# Building a nanobody interface on an Enterococcus oxidase-like protein

The target is a pyridoxamine 5'-phosphate oxidase putative domain-containing protein from Enterococcus; the sequence used here may be only one domain of it. The binder is a nanobody of 115 residues, which meets its target mainly through three loops, CDR1, CDR2 and CDR3. Both chains are numbered sequentially.

Target sequence: MSNRRKKENTCNELVVIMTTNAMRFPEVQAFWKPCRKLNTYSMLFCMEEEDLIASCLKANPRGSVCIFNLETEHVLLLKGIFTQVKVTKLQLEDYFVQYEEMKQRMTPIVFEFQSLTKEELTIY

Starting nanobody: QVQLQESGGGLVQAGGSLRLSCAVSGISISDYALYWYRQAPGKQRELVAIIWRDGDTDYADSAKGRFTISRDNTKNTVYLQMDNLKPEDTAVYYCNAVSVDGNYWGQGTQVTVSS

The structures and the binding outcomes on this page all come from computation, and none has been measured in the laboratory. The starting design has no reliable predicted placement on the target, so its contacts cannot be read with any confidence. It serves as the first template. Each trial is compared with the template of the moment, which changes only when a variant is predicted to do better.

## 1. Val100Phe

This mutation puts a large aromatic side chain in place of a small aliphatic one in CDR3. Predicted affinity is essentially unchanged, and the template stays as it is. Phe100 is modelled against the target's Arg62, Lys79, Gly80 and Leu116. With no trustworthy pose for Val100, there is no earlier set of contacts to compare, so the neutral result remains unexplained.

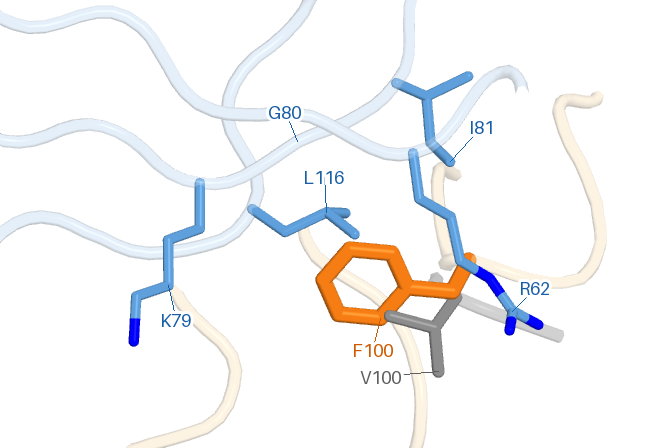
Close-up of Val100Phe, with the old side chain in gray, the new one in orange and the target's Arg62, Lys79, Gly80, Ile81 and Leu116 in blue. Throughout, dashed lines are the polar contacts of just the one model drawn; some don't hold up in repeat predictions, and the text doesn't count them.

## 2. Arg53Leu

In CDR2, a long, positively charged side chain gives way to a nonpolar one. The variant is more likely to bind, by the model, and Arg53Leu is carried into the template. Arg53 had no dependable placement. Leu53 lies against the target's Leu116 and Thr117, and its backbone hydrogen-bonds with the backbone of Leu116. A likely reason is that a nonpolar side chain suits target Leu116 better than a charged one.

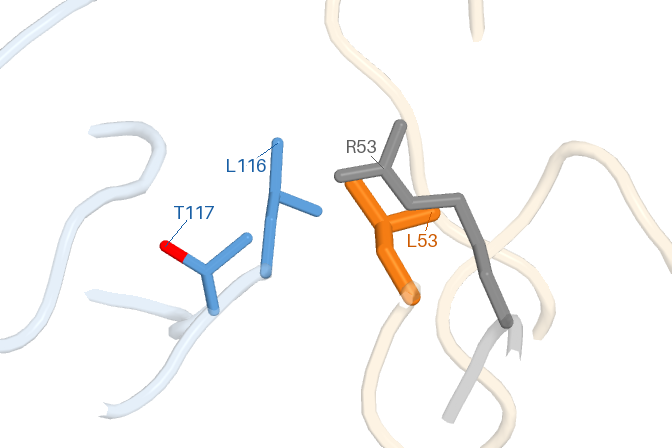
Close-up of Arg53Leu with the target's Leu116 and Thr117.

## 3. Val100Tyr

Position 100 changes again, now to an aromatic residue with a hydroxyl. The modelled interaction is about as strong as before, so the template is kept. Val100 touches the target's Arg62 and Ile81. Tyr100 touches Arg62, Gly80 and Leu116, and its backbone hydrogen-bonds to Arg62. Nearby, the nanobody's Asp101 gains a salt bridge with target Arg62, while its Leu47 loses contact with target Tyr41. These gains and losses may roughly cancel.

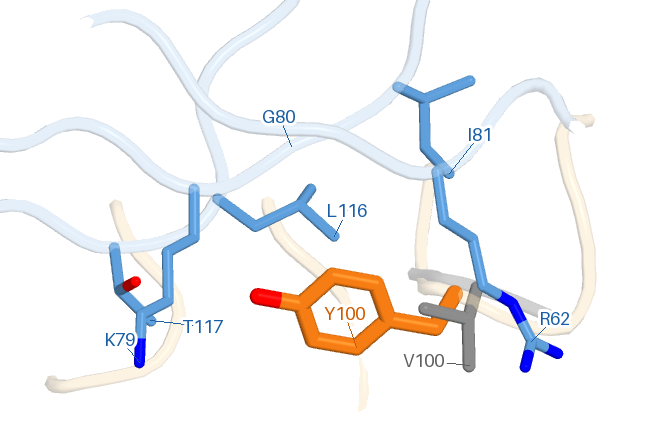
Close-up of Val100Tyr with the target's Arg62, Lys79, Gly80, Ile81, Leu116 and Thr117.

## 4. Tyr35Ser/Leu53Ile

One mutation shrinks a CDR1 tyrosine; the other swaps the CDR2 leucine for its branched isomer. Together they are expected to hurt badly, and neither is kept. In the template, the Tyr35 side chain hydrogen-bonds to the backbone of target Ser115, and Leu53 holds its contacts with Leu116 and Thr117. The variant has no reliable pose, so both sets are lost. Serine is too small to replace the tyrosine's bulk, which may matter, but the pair cannot show which mutation does the damage.

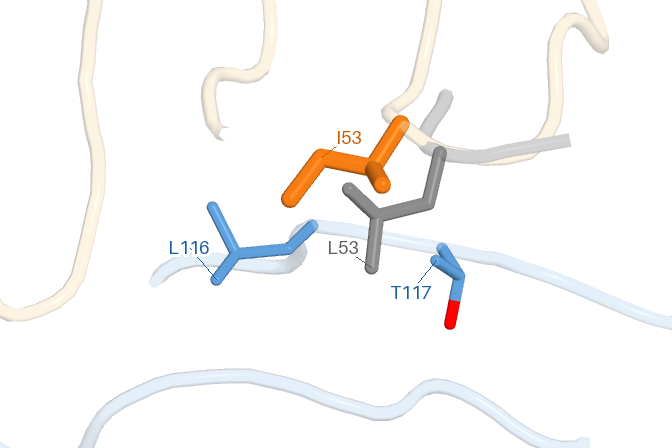
Close-up of Leu53Ile with the target's Leu116 and Thr117.

## 5. Asn96Arg/Val98Asp

Both mutations place charge in CDR3, one positive and one negative. Predicted affinity is far lower, and the template stands. Asn96 had hydrogen-bonded to target Gln114, and Val98 had rested against target Leu116; neither contact survives in a dependable pose. An acid at position 98 is probably a poor match for nonpolar Leu116, though the share owed to each mutation is unknown.

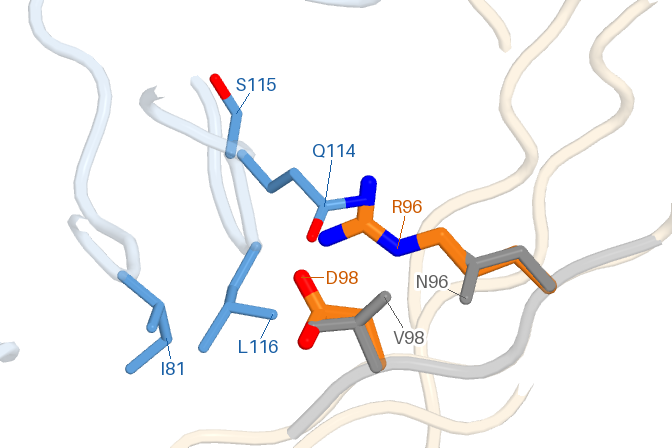
Close-up of Val98Asp and Asn96Arg, laid onto the earlier design's pose, with the target's Ile81, Gln114, Ser115 and Leu116.

## 6. Leu53Ile/Val98Pro

Here the isoleucine at position 53 returns with a proline at position 98. The pair is predicted to bind about as well as the template, which does not change. Ile53 still touches target Leu116 but loses the backbone hydrogen bond and the contact with Thr117. Pro98 shifts from Leu116 to Gln114. Elsewhere, the nanobody's Ile50 replaces its Leu47 against target Tyr41, and its Asp56 forms a salt bridge with target Lys118. These new contacts may offset the losses. Leu53Ile is evidently tolerable in this pairing.

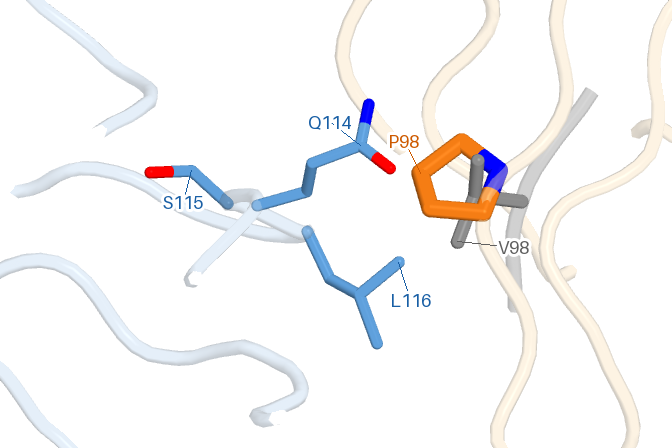
Close-up of Val98Pro with the target's Gln114, Ser115 and Leu116.

## 7. Tyr35Phe

This mutation removes only the hydroxyl from Tyr35 and keeps the aromatic ring. The modelled interaction gets weaker, and the tyrosine stays. The hydrogen bond from the side chain to the backbone of target Ser115 cannot form without that hydroxyl, and Phe35 has no reliable placement. As a single change, it suggests that the polar group itself matters here.

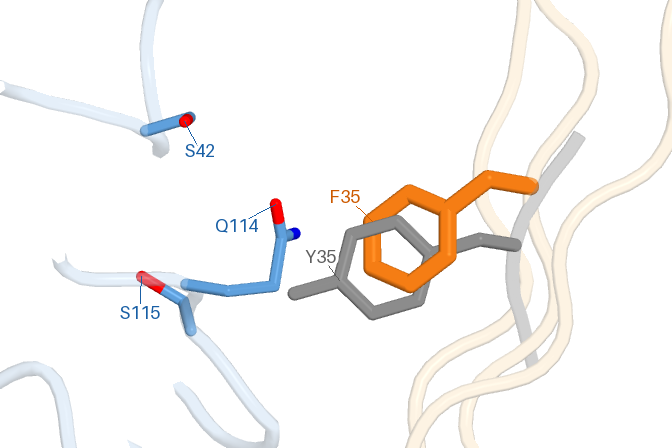
Close-up of Tyr35Phe with the target's Ser42, Gln114 and Ser115.

## 8. Val98Met

A longer, flexible nonpolar side chain replaces valine in CDR3. The model sees no real difference in binding, and the template remains. Met98 keeps the contact with target Leu116 and adds Ile81 and Gln114, but the nanobody's Tyr37 loses its hydrogen bond to Gln114. The extra nonpolar contact may be paid for by that lost polar one.

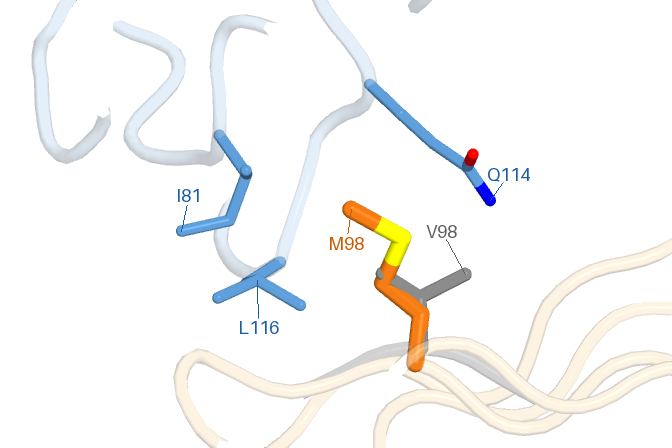
Close-up of Val98Met with the target's Ile81, Gln114 and Leu116.

## 9. Tyr35Pro/Val98Gln

Proline enters CDR1 while a polar amide enters CDR3. The variant is much less likely to bind, by the model, and is set aside. The Tyr35 hydrogen bond to the Ser115 backbone and the Val98 contact with Leu116, both on the target, disappear along with any confident pose. Proline has no hydroxyl to replace tyrosine's, and glutamine is less suited than valine to a nonpolar neighbour. Either could contribute.

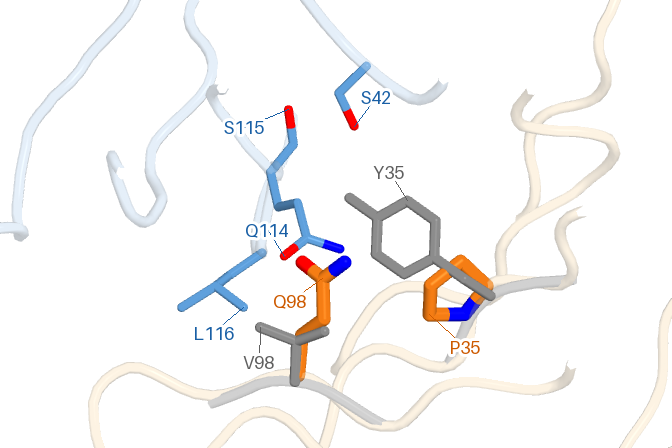
Close-up of Val98Gln and Tyr35Pro, laid onto the earlier design's pose, with the target's Ser42, Gln114, Ser115 and Leu116.

## 10. Asn103Ser

Near the end of CDR3, one small polar residue replaces another. Predicted affinity holds level, and the template keeps its asparagine. Asn103 hydrogen-bonds to target Gln114, and Ser103 does the same. The retained polar contact fits the neutral result.

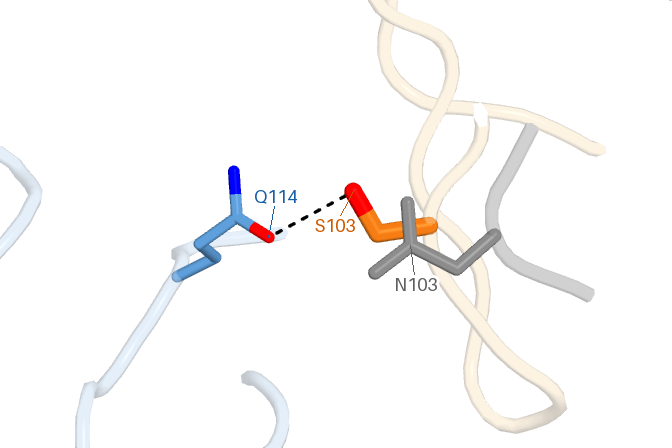
Close-up of Asn103Ser with the target's Gln114.

## 11. Asp58Met

In CDR2, an acidic side chain becomes a nonpolar one. The change is expected neither to help nor to hurt noticeably, so the template is unaltered. Asp58 forms a salt bridge with target Lys118; Met58 instead lies against target Tyr41. The nanobody's Asp56 takes over the salt bridge to Lys118, while its Leu53 loses its contacts with target Leu116. The replacement salt bridge may be what keeps the balance.

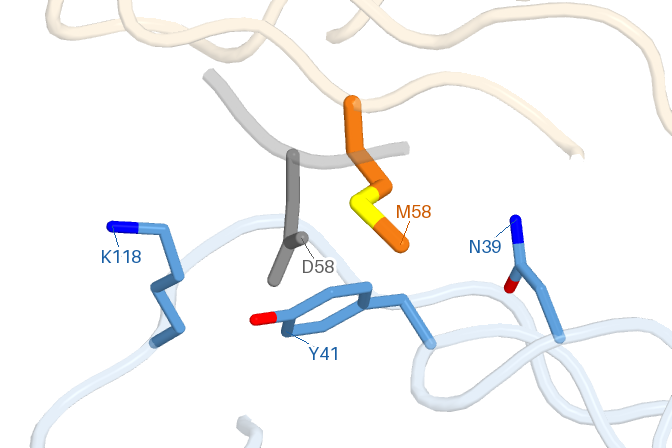
Close-up of Asp58Met with the target's Asn39, Tyr41 and Lys118.

## 12. Tyr35Ile

Position 35 now receives a branched aliphatic side chain. The predicted loss is large, and Tyr35 remains in the template. Isoleucine has neither the ring nor the hydroxyl, so the hydrogen bond to the backbone of target Ser115 goes, and no trustworthy pose replaces it. The drop is larger than with phenylalanine, which hints that the aromatic ring also counts.

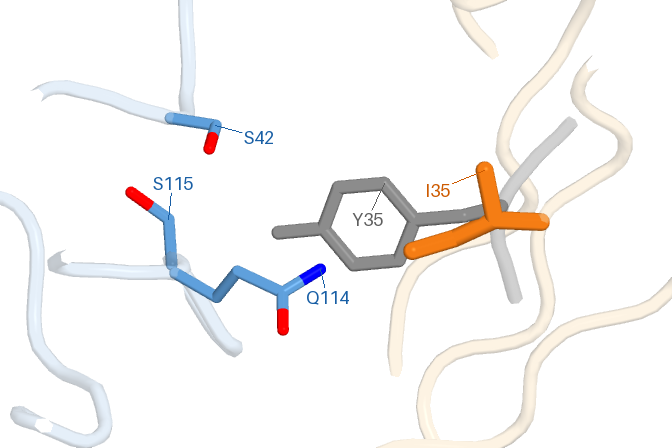
Close-up of Tyr35Ile with the target's Ser42, Gln114 and Ser115.

## 13. Tyr35Phe/Val100Thr

The hydroxyl is removed at position 35, and a small polar residue enters at position 100. Together they make predicted affinity much lower, and the template is retained. The Tyr35 hydrogen bond to target Ser115 is lost, as are Val100's contacts with Arg62 and Ile81. Tyr35Phe alone costs less, so threonine may add to the harm, though it was not tried by itself.

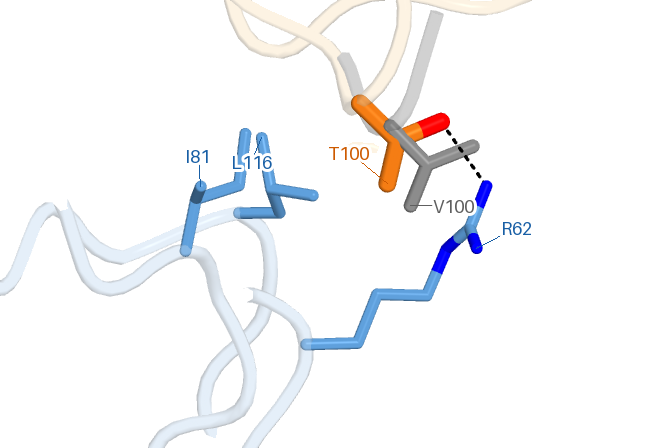
Close-up of Val100Thr with the target's Arg62, Ile81 and Leu116.

## 14. Ser99Asp

A small neutral residue in CDR3 gains a negative charge. The modelled interaction is weaker, and serine stays. Ser99 makes only slight contact with the target's Ile81 and Leu116, so little direct contact is at stake. Asp99 has no reliable placement; a charge beside two nonpolar residues is a plausible cause.

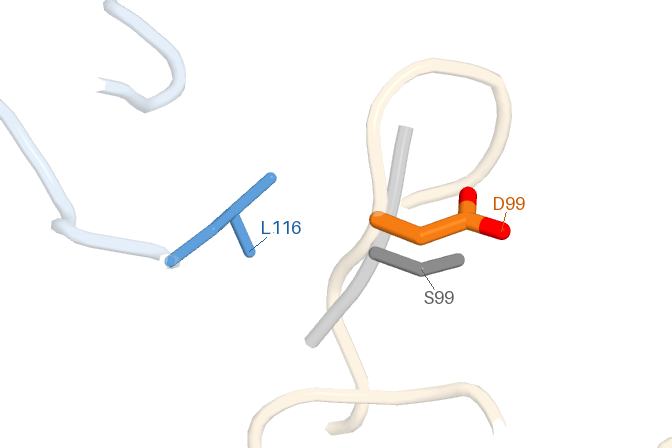
Close-up of Ser99Asp with the target's Leu116.

## 15. Asp56Thr/Val100Phe

One mutation removes an acidic group from CDR2, and the other brings phenylalanine back to position 100. The pair is expected to help, and both mutations join the template. Phe100 keeps Val100's contacts with target Arg62 and Ile81 and adds Leu116, where a larger aromatic surface may be useful. Position 56 has no steady contact before or after. Since Val100Phe made no difference on the starting design, and neither mutation was tested alone on this template, the credit stays shared.

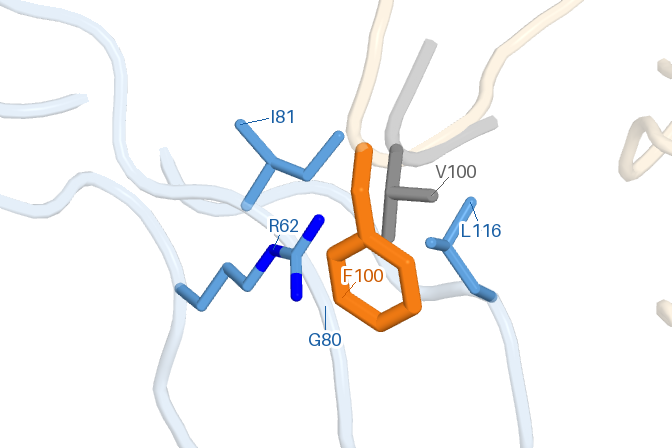
Close-up of Val100Phe with the target's Arg62, Gly80, Ile81 and Leu116.

## 16. Val98Leu

Valine is exchanged for a slightly larger aliphatic residue. Predicted affinity falls, and Val98 is kept. Leu98 retains the contacts with target Gln114 and Leu116 and gains Ile81, while the nanobody's Glu46 newly touches target Leu38. The contacts do not explain the loss.

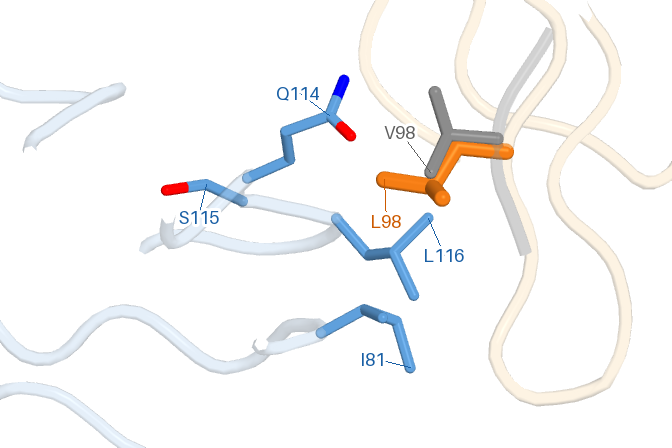
Close-up of Val98Leu with the target's Ile81, Gln114, Ser115 and Leu116.

## 17. Ala33Ile/Asn96Phe

Both mutations add nonpolar bulk, one in CDR1 and one in CDR3. The combination is far less likely to bind, by the model, and the template is unchanged. Ala33 had touched target Leu116, and Asn96 had hydrogen-bonded to target Gln114. Neither new residue has a dependable pose. Phenylalanine cannot make a side-chain hydrogen bond like asparagine's, but extra bulk at position 33 may be equally to blame.

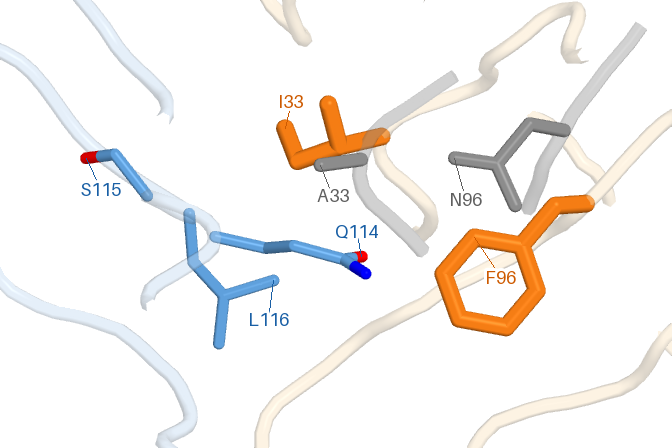
Close-up of Ala33Ile and Asn96Phe with the target's Gln114, Ser115 and Leu116.

## 18. Trp52Leu

In CDR2, a large aromatic side chain gives way to a smaller aliphatic one. The modelled interaction gets much stronger, and Trp52Leu enters the template. Leu52 keeps contact with target Tyr41, Ser115, Leu116 and Lys118, losing only Thr117. Around it, the nanobody's Tyr37 gains a hydrogen bond to target Glu112, Leu47 reaches Leu38, and Asp54 forms a salt bridge with Lys118. The Asp58 salt bridge to Lys118 and the Asn103 hydrogen bond to Gln114 are lost. The smaller side chain may let its neighbours settle more favourably.

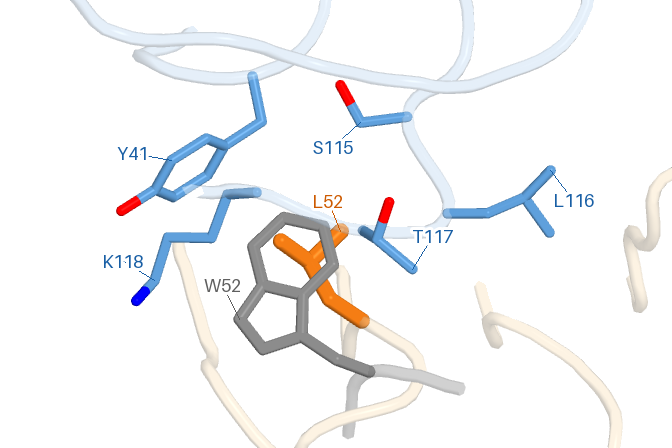
Close-up of Trp52Leu with the target's Tyr41, Ser115, Leu116, Thr117 and Lys118.

## The final design

The best design overall is this last template, which carries Arg53Leu, Asp56Thr, Val100Phe and Trp52Leu. Its predicted affinity is far higher than the starting design's, and its modelled interface is confident.

Final nanobody: QVQLQESGGGLVQAGGSLRLSCAVSGISISDYALYWYRQAPGKQRELVAIILLDGTTDYADSAKGRFTISRDNTKNTVYLQMDNLKPEDTAVYYCNAVSFDGNYWGQGTQVTVSS

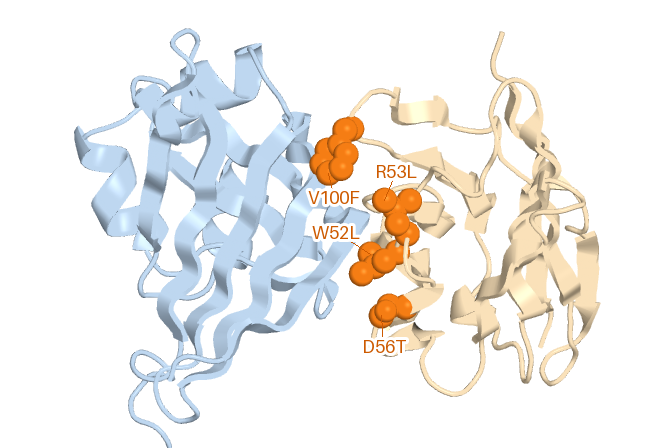
The whole final complex, with the target in pale blue, the binder in pale orange and the side chains that differ from the start as orange spheres.

## What this target wants from a binder

The predictions favor a mostly nonpolar centre against target strand residues Ile81 and Leu116, ringed by polar and charged contacts. In CDR2, leucine at positions 52 and 53 suits this surface. Isoleucine at 53 is tolerated in one pair, while tryptophan at 52 and arginine at 53 do less well.

In CDR1, Tyr35 is the clearest position to preserve: every variant that replaces it is predicted to be worse, even when only the hydroxyl goes. In CDR3, position 98 favors valine. Methionine is neutral alone and proline neutral in a pair, but leucine is worse, so nonpolar character is not enough. Position 100 accepts valine, tyrosine or phenylalanine; phenylalanine belongs to the best design, though its separate benefit is unproven.

Asn96 supplies a hydrogen bond to target Gln114. Its replacements, and a larger residue at position 33, appear only in losing pairs, so keeping Asn96 and Ala33 is a cautious choice. An acid at position 99 is best avoided.

At the rim, opposite charges match: the nanobody's Arg45 with target Glu112, Asp54 with Lys118, and Asp101 with Arg62. These three binder residues were never varied, so their importance is inferred from contacts alone. Asp58 was replaceable by methionine on an earlier template, which suggests that the acid facing Lys118 need not sit at one fixed position.